User: The target is a DUF3237 domain-containing protein from Myxococcaceae.

Target sequence: MRLSTLADFDLHYTWMEYLDFGSGGQYLAIVDGVLTGERLAGPVRFLNTPVKRPDNVNLPALRGVLTTPAGGKVFLELNGVSLLRAHDKARVCTASVMFRSNSAEHAWLNDAFGLLEGVLDASNRARGRIHLCENTIGLDAPGGPAR

Starting binder sequence: SSEEAINEYVKMMMEFFKHRNMSKDEAKSLLEKMSDIYKKSGKSSDEFEEVRKKIMEALEEQQ

The predicted pose of the binder on its target:
Amino acid sequence: MRLSTLADFDLHYTWMEYLDFGSGGQYLAIVDGVLTGERLAGPVRFLNTPVKRPDNVNLPALRGVLTTPAGGKVFLELNGVSLLRAHDKARVCTASVMFRSNSAEHAWLNDAFGLLEGVLDASNRARGRIHLCENTIGLDAPGGPAR
Amino acid sequence: SSEEAINEYVKMMMEFFKHRNMSKDEAKSLLEKMSDIYKKSGKSSDEFEEVRKKIMEALEEQQ
């Protein structure tokens, strides 16, 4: 597999609710942000419905939309794991990213698979990167890129 | 419409600046970075320059 950076992100949790079930819990959160990348840039808004496992691992589940200046939309779906970093109470996040768009500019993302890496700090700001994944095993011959 | 898309984009960016408690200088720096991105891609650059103009006007009114 080969990774290439698609965009940087800067996100902020603007609202959150937590239901404690005694053996873990359920979050509901609103997240605003901006993606910056040559092939994908603009403001985003997410709903995040993380599960908190009884062992204090969070399982992020984000669904949101990026808007372009021309009115194009890209739906993003993120699922992953968020681990507590003991020394500063930040959370280290790793997630899958899938995309859906009816915009001609971004329709190529409908066939893409991404990976997110980032950190959510104690001030509810998350920063990091989204990468695209290239399947290098599926190439027909050496030096022939997949289309 | 094009105007509706630009206004929606402006609104979302202004809300993000507010929620993130960005200074005017931080917001201007991000807008410059985004302008460079759209110019290099050749996509949405005219629309974004109108977005940037509207945001800059709104930021100056917040004395």
């Amino acid at each position: 597999m080969r990774l290439s950076t698609l965009a940087d992100f800067d996100l902020h949790y603007t609202w959150m609710e937590y239901l404690d079930f005694g053996s873990g819990g359920q979050y509901l959160a609103i997240v605003d942000g901006v993606l910056t990348g040559e092939r994908l840039a603009g403001p985003v808004r997410f709903l995040n419905t993380p599960v908190k496992r009884p062992d204090n691992v969070n399982l992020p589940a984000l669904r949101g939309v990026l808007t372009t200046p021309a009115g194009g939309k890209v739906f993003l779906e993120l699922n992953g794991v968020s681990l507590l970093r003991a020394h500063d109470k930040a959370r280290v996040c790793t997630a899958s990213v899938m995309f859906r768009s009816n915009s001609a500019e971004h329709a190529w993302l409908n066939d893409a698979f991404g990976l997110l890496e980032g950190v959510l700090d104690a001030s509810n700001r998350a920063r990091g990167r989204i990468h695209l994944c290239e399947n290098t095993i599926g190439l027909d011959a050496p030096g022939g890129p997949a289309r | 419409s094009s105007e509706e898309a630009i206004n929606e984009y402006v609104k979302m960016m202004m809300e993000f600046f507010k929620h993130r408690n960005m200074s005017k200088d931080e917001a201007k720096s991000l807008l410059e970075k985004m302008s460079d991105i759209y110019k290099k891609s050749g996509k949405s650059s005219d629309e974004f320059e109108e977005v940037r103009k509207k945001i800059m006007e709104a930021l100056e009114e917040q004395q």

Reply: All structures and effects on binding described here come from computation, not experiment.

User: Is E8D+E15N in the binder tolerated without loss of affinity?

Reply: Yes, predicted affinity is about unchanged. In the binder's first helix, E8 and E15 form salt bridges with target K73 and R45, and the mutant loses both. N15 instead hydrogen-bonds to target D32, whose negative charge sits close to E15. Relief of that repulsion may offset the losses. The starting design remains the incumbent, the best so far and the base for each new mutant.

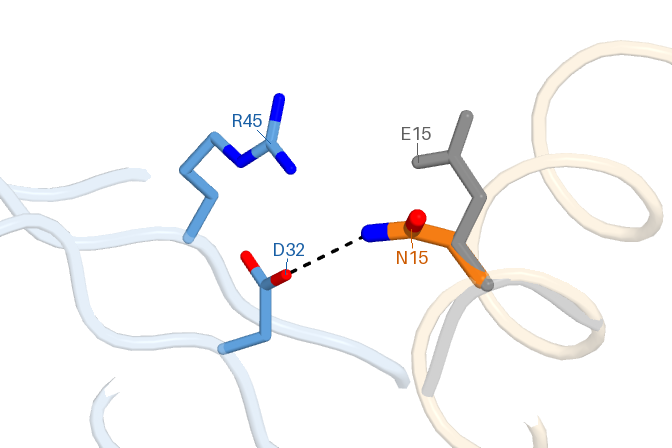
E15N beside target D32 and R45, with the old side chain gray, the new one orange and target residues blue. Each close-up shows one of several predicted models, with close polar atoms joined by dashes; the description keeps to bonds found in a majority of the models.

User: True or false: S44N would cost the binder some of its binding to the target.

Reply: False; it gains predicted binding. Binder S44, in the loop between the second and third helices, rests against target P69. Asparagine keeps that contact and adds hydrogen bonds to target E105 and the backbone of target A70. Its longer amide side chain probably reaches partners that serine cannot. This mutant becomes the incumbent.

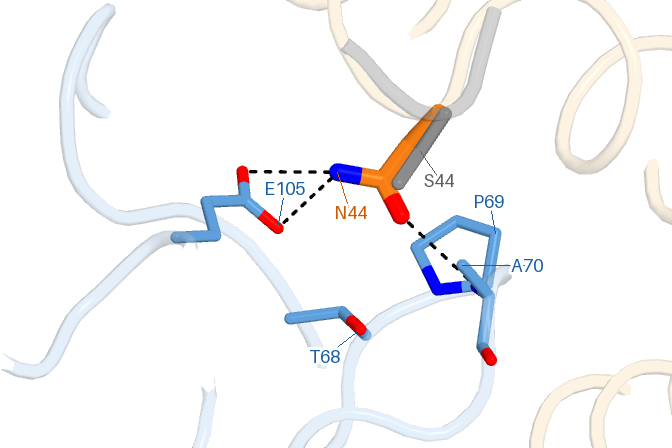
S44N with target T68, P69, A70 and E105.

User: Is M12A+S41R likely to be harmful to binding?

Reply: Yes, likely harmful. Binder M12, in the first helix, lies against target P43 and V44, whereas alanine reaches only P43. In the second helix, binder R41 gains a hydrogen bond to the backbone of target E38 and a salt bridge with target E105. Lost hydrophobic contact may outweigh those gains, though neither substitution is tested alone. The incumbent stays.

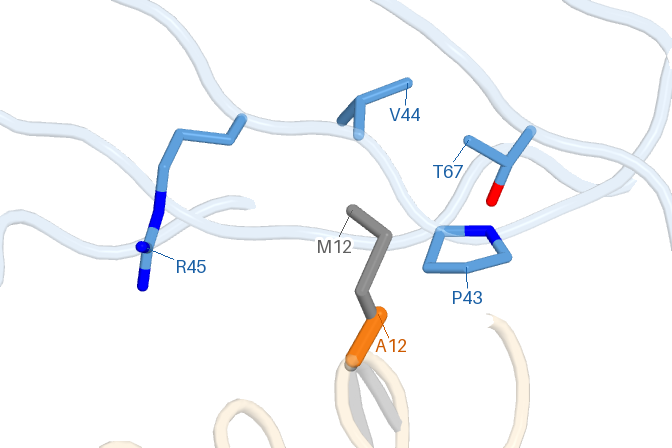
M12A with target P43, V44, R45 and T67.

User: Is F16N tolerated without loss of affinity?

Reply: Yes, modelled affinity holds about level. Binder F16, in the first helix, covers target D10, D32, G33 and V34, while asparagine just hydrogen-bonds to the G33 backbone. Other contacts shift: binder A5, M12 and H19 pick up target A70, T67 and R45, respectively, while binder M12, M13 and E15 lose target V44, V34 and R45. This rearrangement may compensate for the missing ring. The incumbent keeps F16.

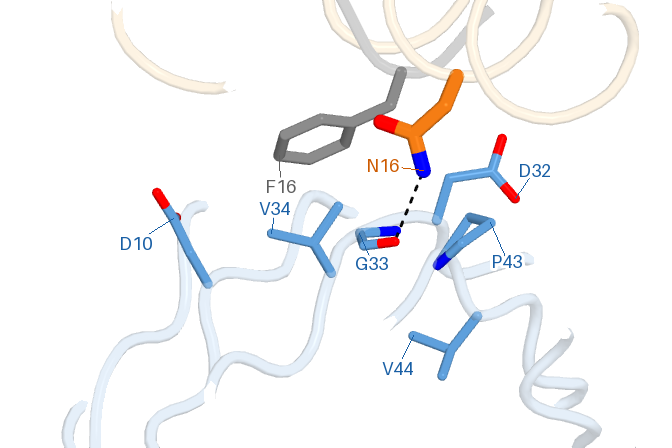
F16N with target D10, D32, G33, V34, P43 and V44.

User: True or false: E8L+Y9H would weaken binding.

Reply: True, and the predicted loss is large. Binder Y9, in the first helix, nestles among target G42, P43, T67, T68 and P69. The smaller, more polar histidine loses G42 and T67, while binder L8 cannot form the salt bridge with target K73. Since E8D also gives up that bridge in a mutant that holds level, Y9H is the likelier cause. Neither substitution is kept.

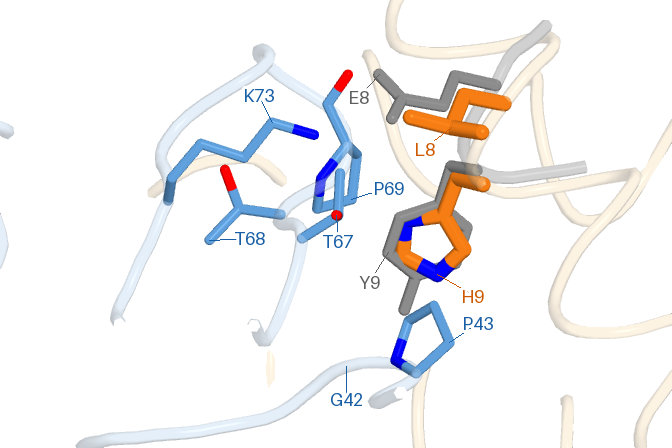
Y9H and E8L with target G42, P43, T67, T68, P69 and K73.

User: Is E15R+H19S likely to be harmful to binding?

Reply: No, likely beneficial. Binder R15 trades the salt bridge with target R45 for one with target D32 and lies along both residues, despite sharing R45's charge. One helical turn on, binder S19 gives up histidine's contacts with target T14 and D32, keeps the backbone hydrogen bond to target H12 and adds a side-chain bond to it. Either substitution could supply the gain, and both join S44N in the new incumbent.

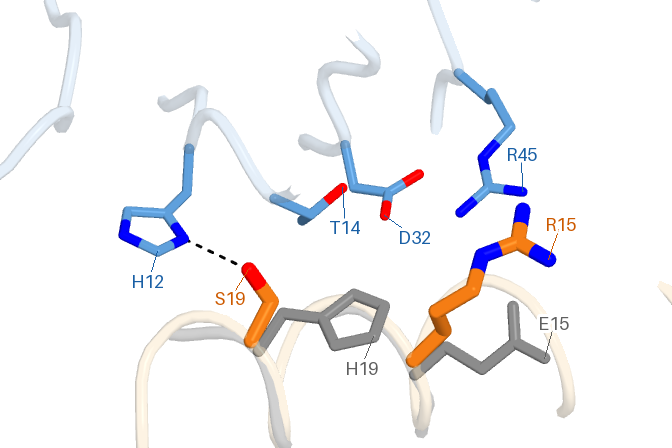
H19S and E15R with target H12, T14, D32 and R45.

User: Is Y9H+R15Y tolerated without loss of affinity?

Reply: No, predicted affinity falls sharply. Binder H9 hydrogen-bonds to the backbone of target T67 but again makes less extensive contact than tyrosine. Binder Y15 still lies against target D32 and R45, without the salt bridge. Both may contribute, but a second large loss involving Y9H suggests that histidine fills this site poorly. The incumbent stands.

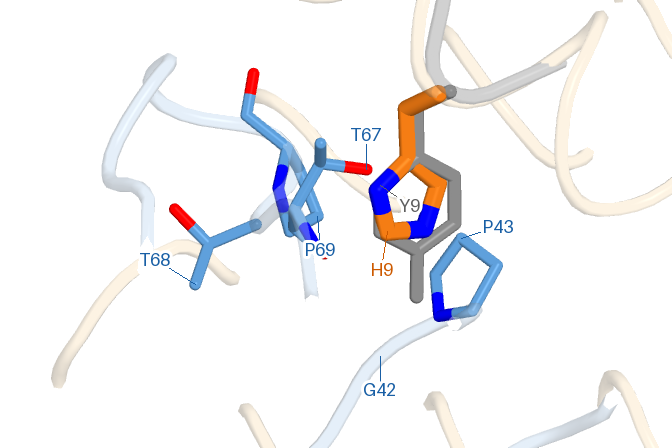
Y9H with target G42, P43, T67, T68 and P69.

User: True or false: E8N+R20L would cost the binder some binding.

Reply: False; computed binding is retained. Binder N8 loses the salt bridge with target K73 and only grazes target T67. Near the end of the first helix, binder L20 loses arginine's bridge with target D10 but stays against target H12 and R125. Neither bridge appears essential. With no clear gain, the incumbent is unchanged.

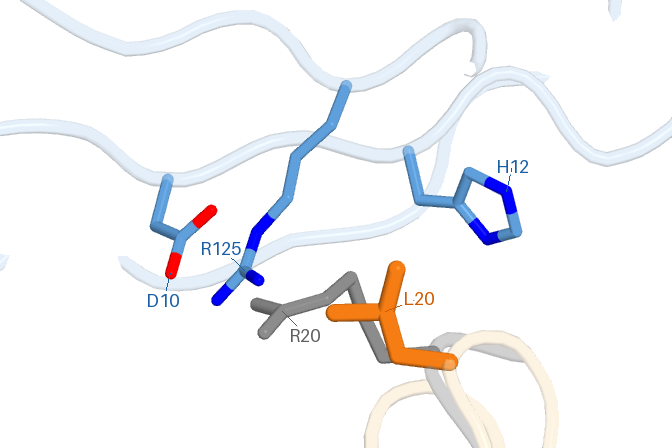
R20L with target D10, H12 and R125.

User: Is R20L alone likely to be harmful?

Reply: No, likely neutral. Binder R20 is attracted to target D10 but sits near the positive target R125. Leucine removes both attraction and repulsion, which may roughly cancel, and preserves contact with target H12 and R125. Comparison with the previous mutant also suggests that E8N matters little. The incumbent keeps R20.

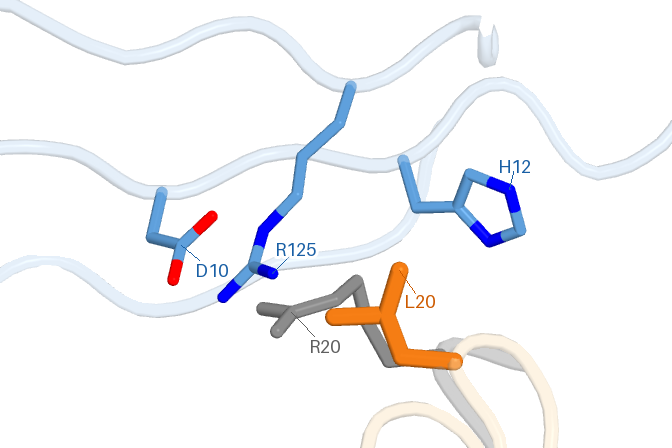
R20L on its own, with target D10, H12 and R125.

User: Is Y9F+R20L tolerated without loss of affinity?

Reply: No, the prediction is far worse, and the binder cannot be placed reliably on the target, so its new contacts are unknown. R20L alone is about neutral, which points to Y9F. Phenylalanine lacks only tyrosine's hydroxyl, yet binder Y9 shows no hydrogen bond to the target, so the contacts don't explain this sensitivity. The mutant is dropped.

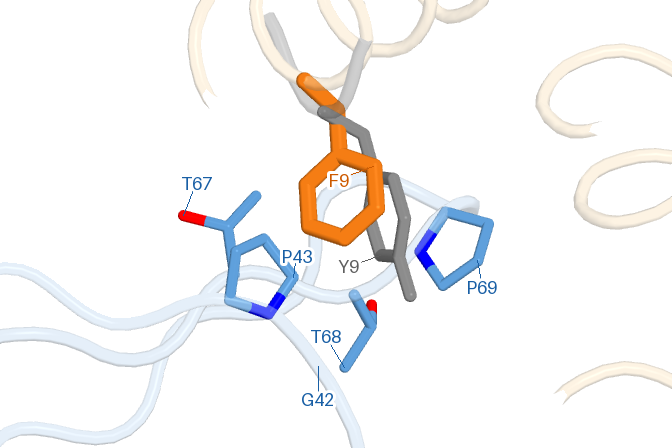
Y9F, laid onto the incumbent's pose, with target G42, P43, T67, T68 and P69.

User: True or false: R20L+D25E would weaken binding.

Reply: False; binding is predicted to hold. Binder L20 again rests against target H12 and R125. Binder position 25, in the second helix, has no lasting contact with the target as either aspartate or glutamate, and the swap preserves its charge, so little effect is expected. The incumbent remains.

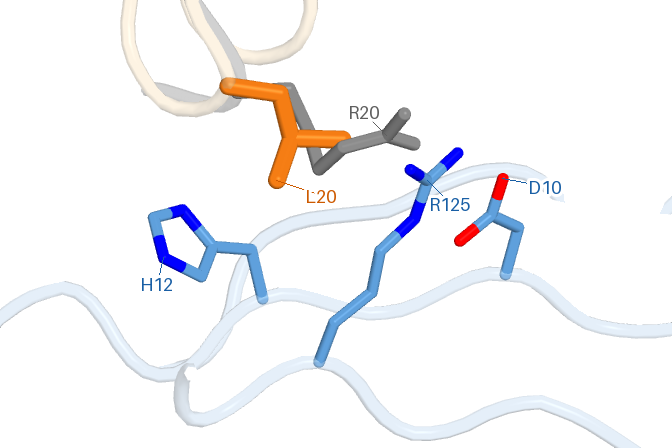
R20L, from the mutant that also carries D25E, with target D10, H12 and R125.

User: Is L30I+Y38F likely to be harmful to binding?

Reply: Yes, likely harmful. Both sit in the binder's second helix. F38 still meets target A41 and P69 but lacks the hydroxyl that bonds to the A41 backbone, and I30 loses leucine's faint contact with target V34 and T36. Binder N44 and E47 also let go of target A70, while binder K33 gains a salt bridge with target D8 and binder I37 reaches target G37 and E38. The missing hydroxyl is a plausible cause, but it is not isolated. Neither substitution carries forward.

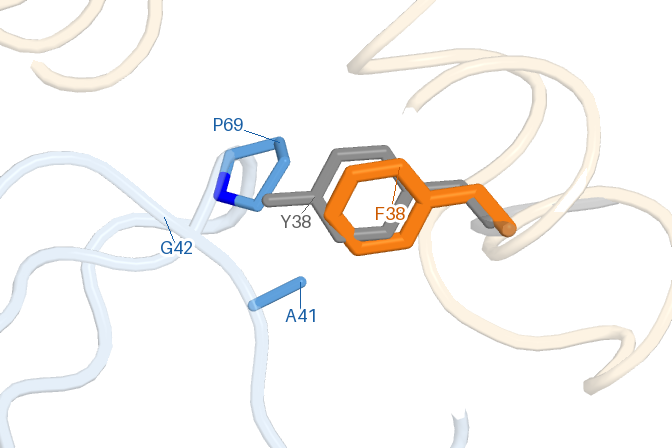
Y38F with target A41, G42 and P69.

User: Is S41Q tolerated without loss of affinity?

Reply: Yes, with predicted affinity essentially unchanged. Binder S41 only brushes target E38, whereas glutamine lies against it and hydrogen-bonds to its backbone. The new bond may merely repay the cost of desolvating and ordering a flexible side chain. The incumbent keeps S41.

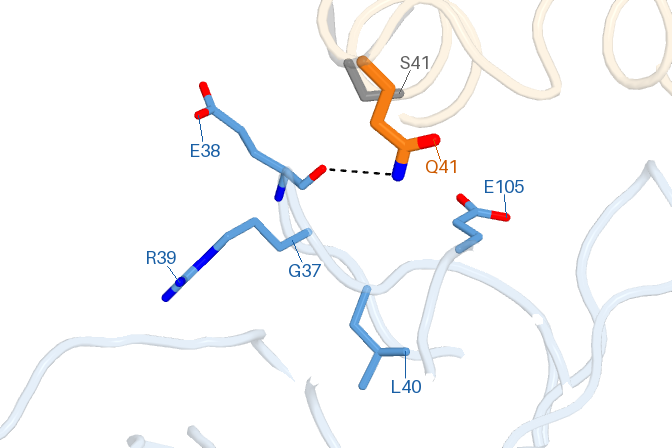
S41Q with target G37, E38, R39, L40 and E105.

User: True or false: A5F+Y9F would cost the binder some binding.

Reply: True, the computed loss is severe, and no trustworthy binding arrangement emerges. Binder A5, early in the first helix, skims target P69, A70 and G71, where a bulky ring might crowd the loop. However, Y9F already accompanies a similar collapse without A5F, so the effect of A5F itself is unknown. The incumbent stays.

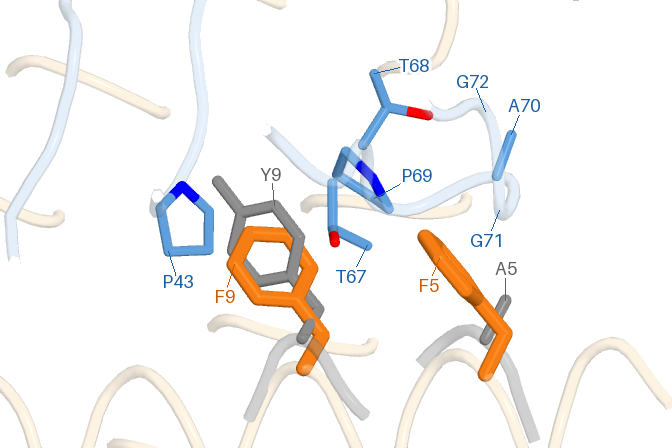
Y9F and A5F, laid onto the incumbent's pose, with target P43, T67, T68, P69, A70, G71 and G72.

User: Is M13L+R20Q likely to be harmful to binding?

Reply: Yes, likely very harmful. Binder M13, in the first helix, fits against target V34 and P43, which the shorter, branched leucine hardly reaches. Binder Q20 loses the bridge with target D10 but stays against target H12 and R125, hydrogen-bonding to the latter. Because R20L gives up the same bridge at little predicted cost, M13L is the stronger suspect, though it is not tested alone. Both are discarded.

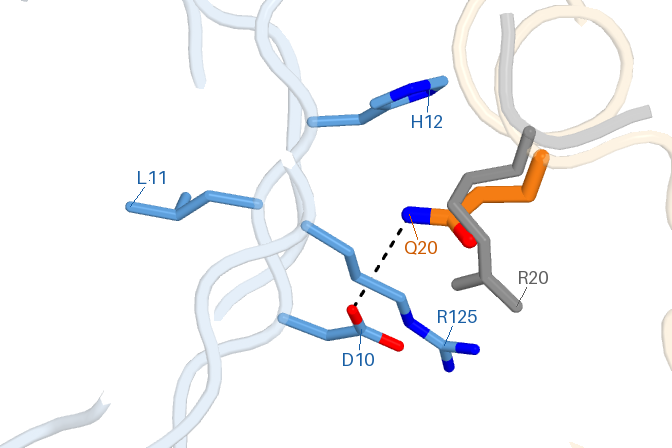
R20Q with target D10, L11, H12 and R125.

User: Is E47A tolerated without loss of affinity?

Reply: Yes, modelled affinity is about the same. Binder E47, in the third helix, touches target P69 and A70 without forming a salt bridge. Alanine retains the P69 contact, suggesting that the rest of the glutamate adds little. The incumbent is unchanged.

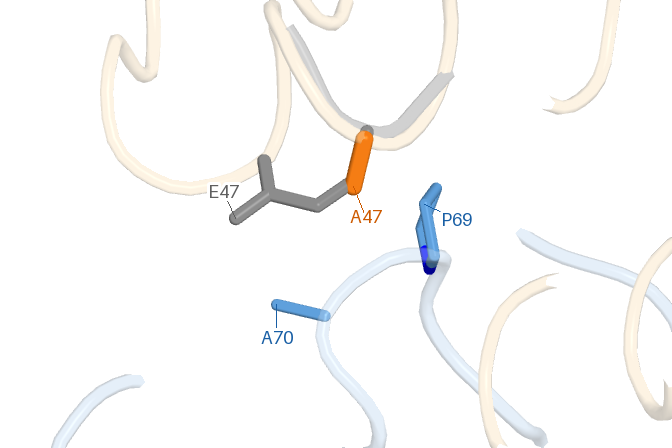
E47A with target P69 and A70.

User: True or false: S19A would weaken binding.

Reply: False; predicted binding is retained. Binder A19 loses serine's hydrogen bonds to target H12 and sits only lightly against H12 and target T14. Those bonds therefore seem dispensable, and the earlier gain from E15R+H19S may owe more to the arginine or to removing the bulky histidine. The incumbent keeps S19.

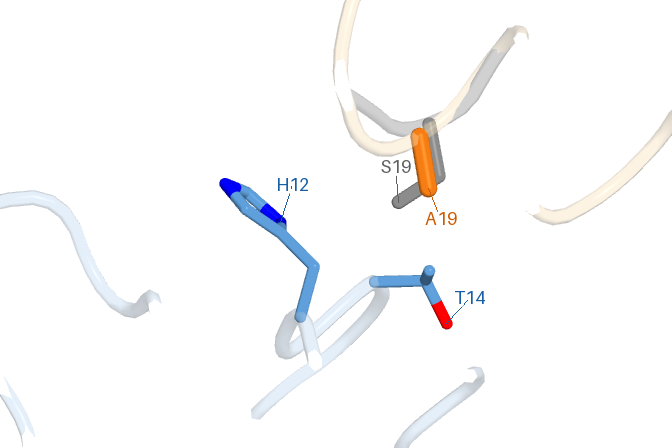
S19A with target H12 and T14.

User: Which design comes out best overall?

Reply: The incumbent carrying E15R+H19S+S44N. It is predicted to bind better than the starting design, and its interface is modelled with confidence.

Final binder sequence: SSEEAINEYVKMMMRFFKSRNMSKDEAKSLLEKMSDIYKKSGKNSDEFEEVRKKIMEALEEQQ

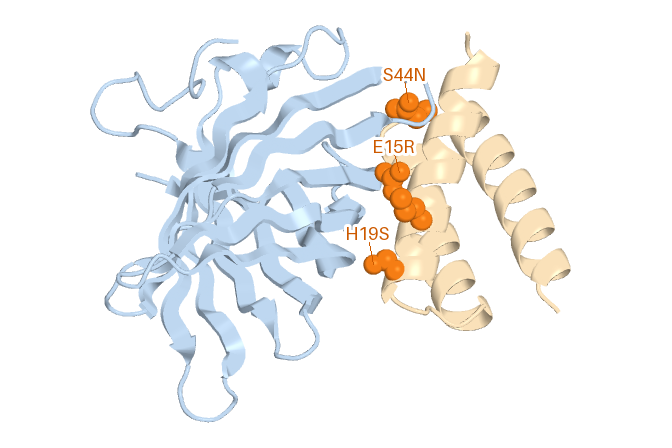
The whole final complex, with the target pale blue, the binder pale orange and side chains that differ from the start as orange spheres.

User: What does this target want from a binder?

Reply: The predictions favor tyrosine at binder position 9, between target P43 and the T67 to P69 stretch; every mutant with histidine or phenylalanine there fares far worse. They also favor keeping the long, flexible binder M12 and M13 against target P43, V44 and V34, and binder Y38 bonded to the target A41 backbone, although that evidence comes from paired substitutions.

The predicted gains come from polar positions. Asparagine at binder 44 hydrogen-bonds to target T68, E105 and the A70 backbone in the final model. Arginine at binder 15 pairs with target D32, alongside a small residue at binder 19. Binder positions 8, 16, 20, 25, 41 and 47 each accept at least one substitution with little predicted change.

The changes to avoid are replacing binder Y9 and, less certainly, shortening those methionines or removing the Y38 hydroxyl. Even conservative swaps can carry a large predicted cost here, and an extra hydrogen bond does not guarantee a gain.